Designing a minibinder against a Marinimicrobia arsenate reductase

The target was a glutaredoxin-type arsenate reductase from a Marinimicrobia bacterium, possibly just one domain of the protein.

Target sequence: MLSDKNIPFTIIEYLKNPLKVKQLKHIIKLLDLNAFDIVRTTEKDYKDNNLEALSNDEQKLLEAIEQFPKIMQRPIIIHGKKAVIGRPPENINKIL

The starting binder had 86 residues: MSEKDKKRLEFLKKLRERIERELEAVRKGKKPAKPIPEFLFGPIKIASDYPNIIEIFDPDDDDIETVLEIMKIIVNSMIEKIEKSQ

The predicted pose of the binder on its target:
Amino acid sequence: MLSDKNIPFTIIEYLKNPLKVKQLKHIIKLLDLNAFDIVRTTEKDYKDNNLEALSNDEQKLLEAIEQFPKIMQRPIIIHGKKAVIGRPPENINKIL
Amino acid sequence: MSEKDKKRLEFLKKLRERIERELEAVRKGKKPAKPIPEFLFGPIKIASDYPNIIEIFDPDDDDIETVLEIMKIIVNSMIEKIEKSQ
């Protein structure tokens, strides 16, 4: 459990508690990316629900991520007002 | 180095060792017995003056090696900052 405020990092378990569209908009702003850039198009939920039809509608795509959180690219790391996708892990050096 | 810095450094070095052991196990194909937070932070209470907590958005089983590598980089950066301030 990472509820202790003295731990050097916090894990956000969005697969258990999905992020809302407003939070997702904040995240892509920090990443300086578009909603499609944080979608895993190889995920089963993306394919099974024909989400490729939404690829040009950012609001609808963010709503889809809220509904199907497994389609979101991960891990995403936020440090203050900066963020990266942690693939490869060395990307974290950009925001440390 | 202050006593606070010494305690923080001791904790961070122990945390690094735990991360490295788990990373080695995962690379050999072992599954973690518990979610990442529970096996890394067990009963050890962490006192930290770090002003900016790093938020890591959710690993699942296929991401655990990547998350452990990220945690290792973060902890190494913290250790280096303390050691360079001597």
């Amino acid at each position: 459990m990472l509820s202790d405020k003295n731990i050097p990092f916090t894990i956000i378990e969005y697969l258990k508690n999905p992020l809302k569209v407003k939070q997702l908009k904040h995240i892509i702003k920090l990443l300086d990316l578009n909603a499609f850039d944080i979608v895993r198009t190889t995920e089963k939920d993306y394919k099974d629900n024909n989400l490729e039809a939404l690829s040009n509608d950012e609001q609808k795509l963010l709503e889809a991520i809220e509904q199907f959180p497994k389609i979101m690219q991960r891990p995403i790391i936020i440090h203050g007002k900066k963020a990266v996708i942690g693939r490869p892990p060395e990307n974290i050096n950009k925001i440390l | 180095m202050s006593e606070k810095d010494k305690k923080r450094l001791e904790f961070l070095k122990k945390l690094r060792e735990r991360i490295e052991r788990e990373l080695e196990a995962v690379r050999k194909g072992k599954k973690p017995a518990k979610p990442i937070p529970e096996f890394l932070f067990g009963p050890i209470k962490i006192a930290s003056d770090y002003p900016n907590i790093i938020e890591i958005f959710d690993p699942d089983d296929d991401d655990i090696e990547t998350v452990l590598e990220i945690m290792k980089i973060i902890v190494n950066s913290m250790i280096e900052k303390i050691e360079k301030s001597q």

The site took in the target's strand around Phe9 and Ile11, the loop after it, and a largely nonpolar patch formed by Pro75, Ile77, Pro89 and Ile92. The binder faced it with two helices, a short strand and loops. Every structure and every statement about binding here came from computation, with nothing measured. Each design made a few swaps in the parent, the best binder up to that point.

Design 1 combined L15Q, K45R and D58R. Binder Leu15 had rested on target Pro8, Lys45 had grazed Asp4, and Asp58 had lain against Tyr14 and Leu15. The swaps were predicted to be harmless but no help, and were not kept. Arg58 gained backbone hydrogen bonds and a salt bridge to target Glu13, while Gln15 let go of Pro8, so gains and losses may have cancelled.

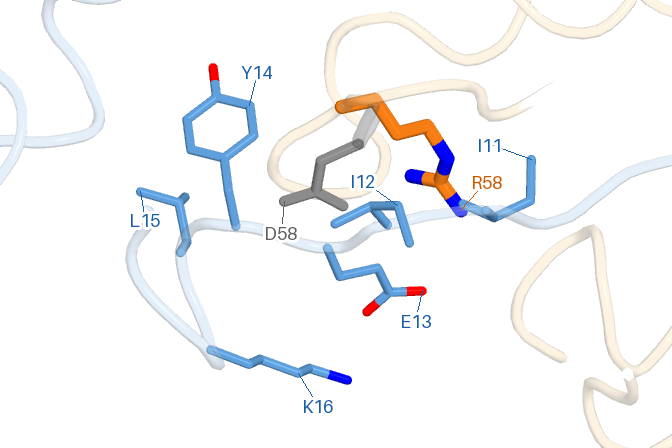
D58R near target Ile12, Glu13 and Tyr14, with the old side chain gray, the new one orange and target residues blue. In every panel, a dashed line is a polar contact in that particular model; the text counts only contacts that most of the models share.

Design 2 made E38A, I46L and E55R. The two loop residues had no lasting contact, and Glu55, in the binder's strand, had only brushed target Thr10, Ile12, Ile76 and Ile77. Predicted binding was essentially unchanged, and the parent stayed. In a shifted pose, Arg55 formed backbone hydrogen bonds with target Thr10 and Ile12, but binder Phe41 and Ile74 left Phe9, perhaps an even trade.

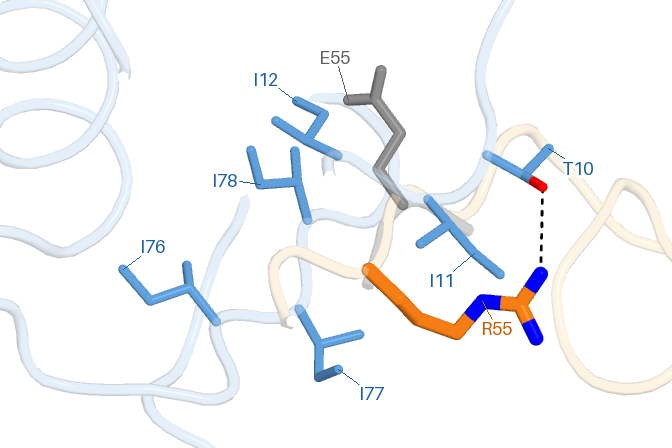
E55R beside target Thr10, Ile12 and Ile77.

Design 3 introduced G42N and I44M at two loop positions that had made no steady contact with the target. The pair was predicted to improve binding, and this became the parent. Neither new residue held onto the target either. Binder Ile70 picked up target Ile92 and Phe41 lost Phe9, which did not clearly explain the gain.

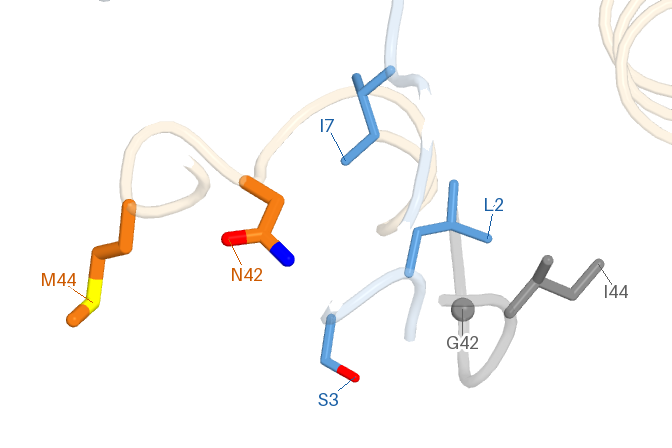
I44M and G42N near target Leu2, Ser3 and Ile7, with the old binder laid onto the new pose.

Design 4 paired R18K with I70S. Arg18 had no regular partner, whereas Ile70, in the binder's second helix, had nestled among target Ile77, Gly86, Pro89 and Ile92. The predicted effect was negative, so both were dropped. Ser70 only skimmed Pro89 and Ile92, and binder Ile74 also lost Ile92. A small polar side chain probably left this greasy patch poorly covered.

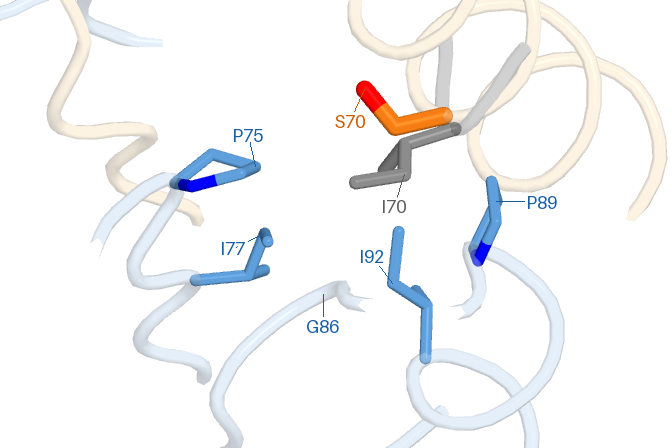
I70S among target Ile77, Gly86, Pro89 and Ile92.

Design 5 tried I54M, I56K and D58E. In this parent, both isoleucines had touched target Ile12, and their backbones had paired with Ile78 and Ile76 respectively. Asp58 had sat against Tyr14 and Leu15, near the like-charged Glu13. These swaps were expected to hurt and were discarded. The pose moved and both backbone pairings vanished, although Glu58 found a salt bridge with target Lys16. Charged Lys56 was plausibly a poor substitute among nonpolar neighbors.

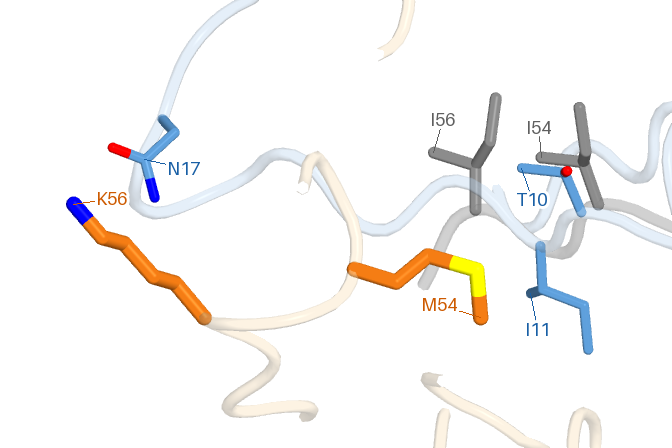
I56K and I54M near target Thr10, Ile11 and Asn17, with the old binder laid onto the new pose.

Design 6 carried F57L, D58N and I70L. Binder Phe57 had covered target Ile11 and hydrogen-bonded to the Ile12 backbone, Asp58 had met Tyr14 and Leu15, and Ile70 had filled the patch by Pro89. The set was predicted to impair binding and was rejected. Leu70 kept most of that patch, but Leu57 now paired with target Ile76, and binder residues 54 and 55 lost backbone bonds. The rearranged strand may have been the cost.

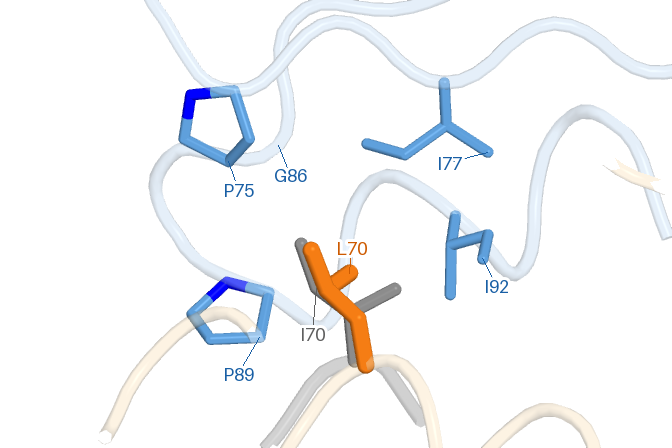
I70L against target Pro75, Ile77, Pro89 and Ile92.

Design 7 brought in L40M, I53H and V75Y. Leu40 had grazed target Ile11, Ile53 had touched His79 and paired with the Thr10 backbone, and Val75 had leaned on Phe9. The changes were predicted to be harmful, leaving the parent in place. His53 kept the backbone bond in a shifted pose, but Tyr75 hardly reached target Phe9 and binder Ile74 lost it. The bulky tyrosine may have disturbed the helix's fit there.

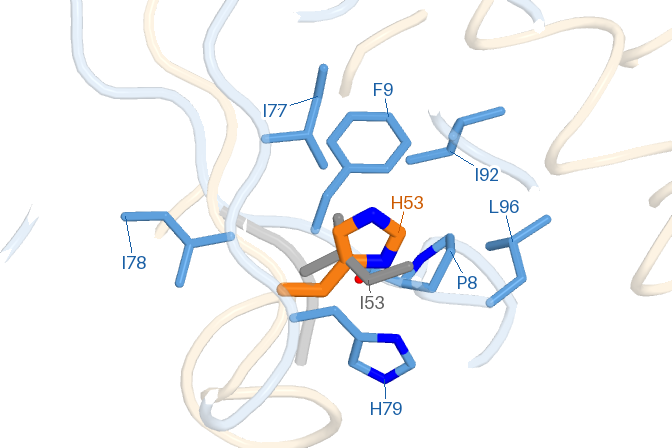
I53H near target Pro8, Phe9 and His79.

Design 8 consisted of S48G, E55F and M71L. Ser48 had brushed target Asn6, Glu55 had touched Ile77 and paired with the backbone of Thr10 and Ile12, and Met71 had contacted Phe9. The predicted effect was neutral, and nothing was carried forward. Phe55 kept the glutamate's contacts and added target Phe9, which Leu71 also held. The contacts did not show why this extra packing brought no gain.

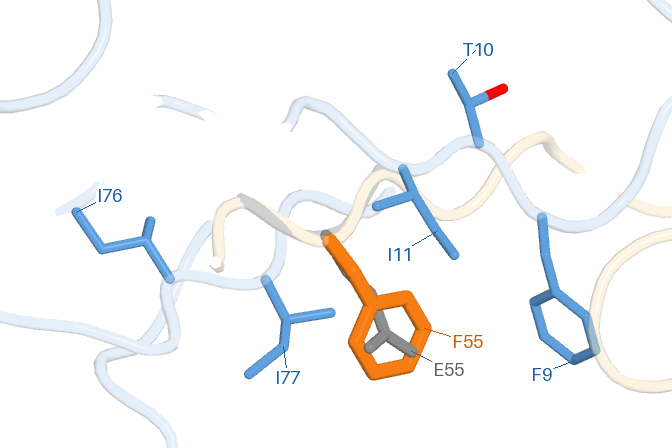
E55F beside target Phe9, Thr10 and Ile77.

Design 9 made P51D, D61G and T66D. Pro51 had lightly touched target Pro8 and His79, Asp61 had formed a hydrogen bond to Tyr14 and a salt bridge with Arg74, and Thr66 had sat on Pro75. Together they were expected to hurt, and the parent stood. Gly61 lost both polar links, and binder Asp58 came away from Tyr14 and Leu15. A new salt bridge from Asp66 to target Arg87 apparently could not compensate.

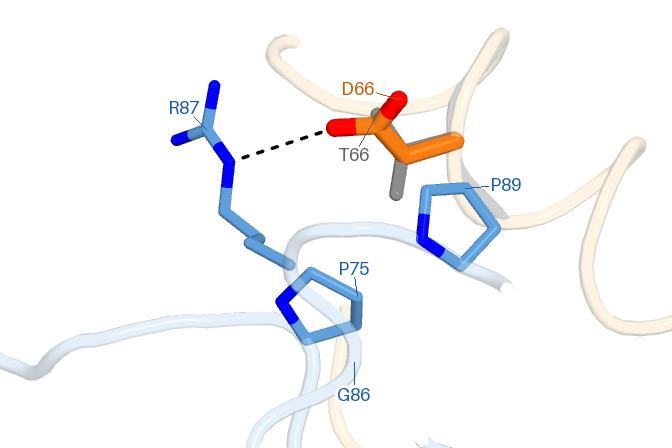
T66D near target Pro75, Arg87 and Pro89.

Design 10 combined E38I, F41P and I70F. Glu38 had no steady partner, Phe41 had lain on target Ile11, and Ile70 had occupied the patch between Ile77 and Pro89. This was predicted to impair binding severely and was abandoned. The binder could not be placed reliably, so there were no contacts to read. Crowding by Phe70 or a loop distorted by Pro41 were possible causes.

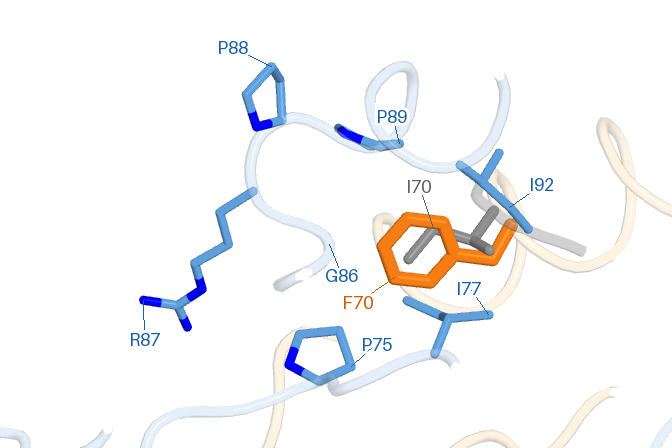
I70F with target Ile77, Gly86, Pro89 and Ile92.

Design 11 introduced I46E, I54Y and P59L. Ile46 had been free of the target, Ile54 had touched Ile12 and paired with Ile78, and Pro59 had rested on Glu13. The predicted effect was positive, and the design took over as parent. The pose shifted, and Tyr54 paired with the backbone of target Pro8 and Thr10, lay against Ile77, His79 and Ile92, and hydrogen-bonded to His79. Leu59 reached target Tyr14, Leu15, Lys70 and Arg74, while Glu46 stayed free. Broader coverage at both ends of the binder's strand probably helped.

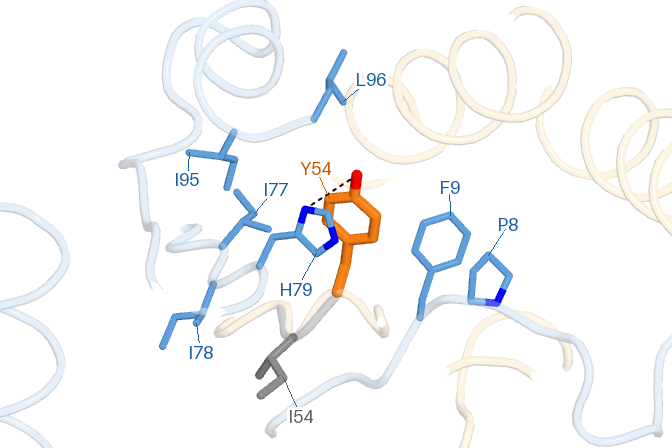
I54Y beside target Pro8, Ile77 and His79.

Design 12 altered the second helix with I73L, I74L and M78P. Ile73 had contacted target Pro89 and Ile92, Ile74 had contacted Phe9 and Ile92, and Met78 had contacted Pro8. The trio was predicted to be harmful and was set aside. All three kept their partners, but binder Leu15 lost Pro8, and Tyr54 lost Ile92 and its hydrogen bond to His79. Proline, which lacks the backbone NH a helix needs, was a plausible culprit.

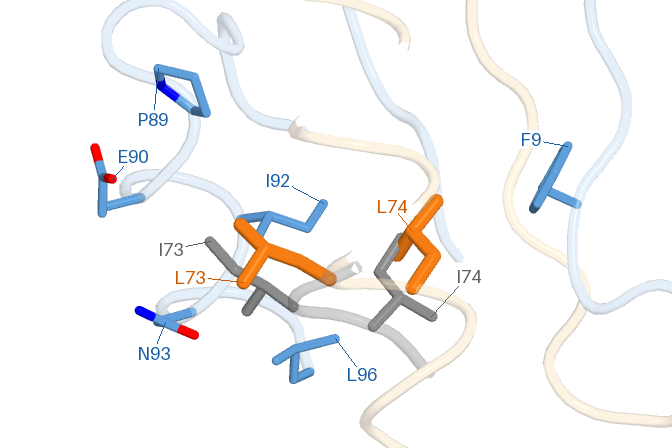
I73L and I74L facing target Phe9, Pro89 and Ile92.

Design 13 paired F39Y with I70V. Phe39 had no lasting contact, and Ile70 had touched target Ile77, Gly86, Pro89 and Ile92. Binding was predicted to be impaired, so the parent remained. Tyr39 found no partner, the shorter Val70 missed Gly86, and binder Phe11 lost target Asn6 and Ile7. These small losses may have added up in this parent.

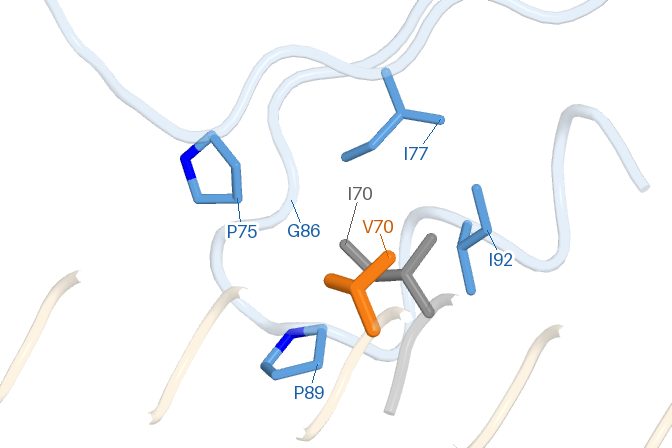
I70V among target Ile77, Gly86, Pro89 and Ile92.

Design 14 made L59P and D60N. Leu59 had spanned target Tyr14, Leu15, Lys70 and Arg74, and Asp60 had just reached Arg74. The predicted effect was negative, and neither swap was kept. The pose moved, with Pro59 touching only target Glu13 and Asn60 holding nothing. This suggested that leucine had contributed to the earlier gain, though the lost charge at 60 could also have mattered.

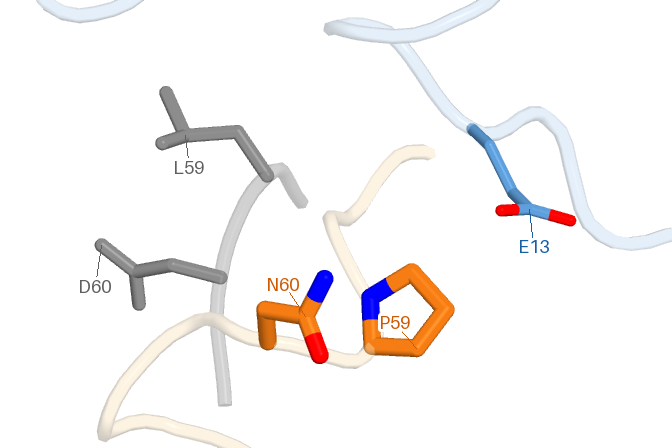
L59P and D60N near target Glu13, with the old binder laid onto the new pose.

Design 15 tried P43A, Y54I and K81Q. Pro43 had no steady contact, Lys81 had grazed target Leu96, and Tyr54 had engaged Ile77, His79 and Ile92 alongside its backbone pairing. The swaps were expected to hurt and were dropped. Ile54 kept the pairing and touched target Phe9 and His79, but lost Ile77, Ile92 and the hydrogen bond to His79. Tyrosine's reach and hydroxyl probably suited this pose better.

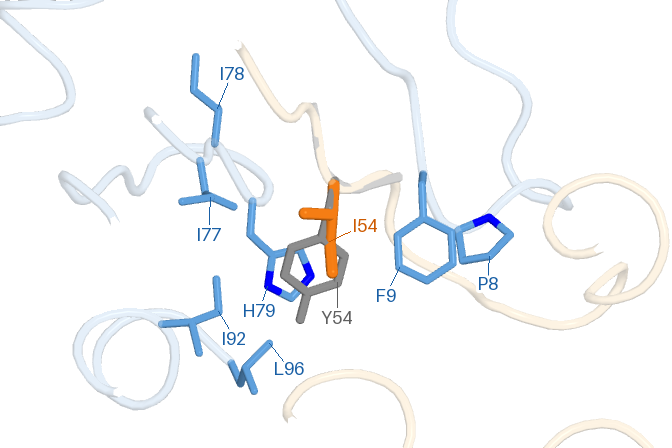
Y54I beside target Phe9, Ile77, His79 and Ile92.

Design 16 combined N42S, N52K and E55F. Asn42 had brushed target Ile7, Asn52 had touched His79, and Glu55 had paired with the Ile78 backbone. The set was predicted to be helpful and became the parent. Ser42 met target Ile7 and hydrogen-bonded to Thr10 and the Phe9 backbone, while Lys52 made only light contacts. Phe55 covered Phe9 and Ile77 and took over the backbone pairing with Thr10 from binder Tyr54. Since E55F had brought no net gain in design 8, the benefit may have depended on Ser42 or on the different parent.

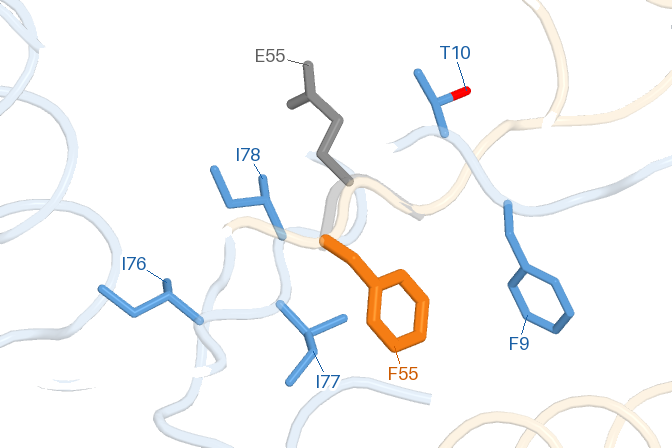
E55F against target Phe9, Thr10 and Ile77.

Design 17 carried F39Y, I70V and I73L. Phe39 had skimmed target Leu2 and Ile7, Ile70 had filled its usual patch, and Ile73 had sat on Pro89 and Ile92. The swaps were expected neither to help nor to hurt, and the parent was retained. Tyr39 behaved like phenylalanine, Val70 again missed target Gly86, and Leu73 added Glu90. That extra contact, or the newer parent, may have offset the cost seen in design 13.

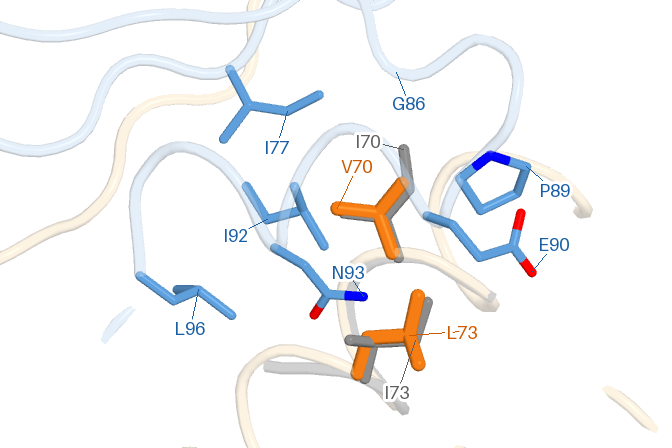
I70V and I73L near target Ile77, Pro89, Glu90 and Ile92.

The best binder overall was design 16: MSEKDKKRLEFLKKLRERIERELEAVRKGKKPAKPIPEFLFSPMKEASDYPKIYFIFDLDDDDIETVLEIMKIIVNSMIEKIEKSQ

It differed from the start by G42S, I44M, I46E, N52K, I54Y, E55F and P59L. It was predicted to bind far better than the starting design, with a confidently modelled interface.

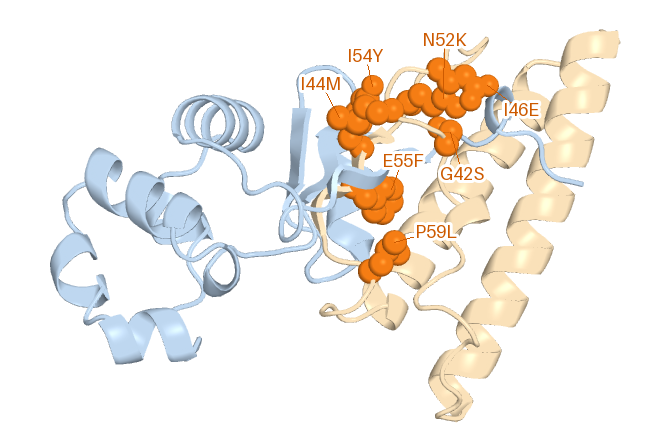
The whole final complex, with the target pale blue, the binder pale orange and side chains that differ from the start as orange spheres.

The predictions favored a binder strand at residues 53 to 57 that paired with the target's backbone around Thr10, Ile12, Ile76 and Ile78 and carried nonpolar or aromatic side chains, including Tyr54, Phe55, Ile56 and Phe57. They also favored medium-sized aliphatic residues at binder positions 70, 73 and 74, covering target Phe9, Ile77, Pro89 and Ile92. Isoleucine was the safest choice at 70, with valine tolerated in one setting. In the loops, the preferred binder had a small hydrogen-bonding serine at 42, leucine at 59 and an aspartate at 61 facing target Arg74.

Choices to avoid, going by the predictions, were serine or phenylalanine at 70, lysine at 56, tyrosine at 75, glycine at 61 and proline at 41, 59 or 78, though each was tested only alongside other swaps. New salt bridges did not bring a predicted gain in designs that gave up packing or backbone pairing elsewhere.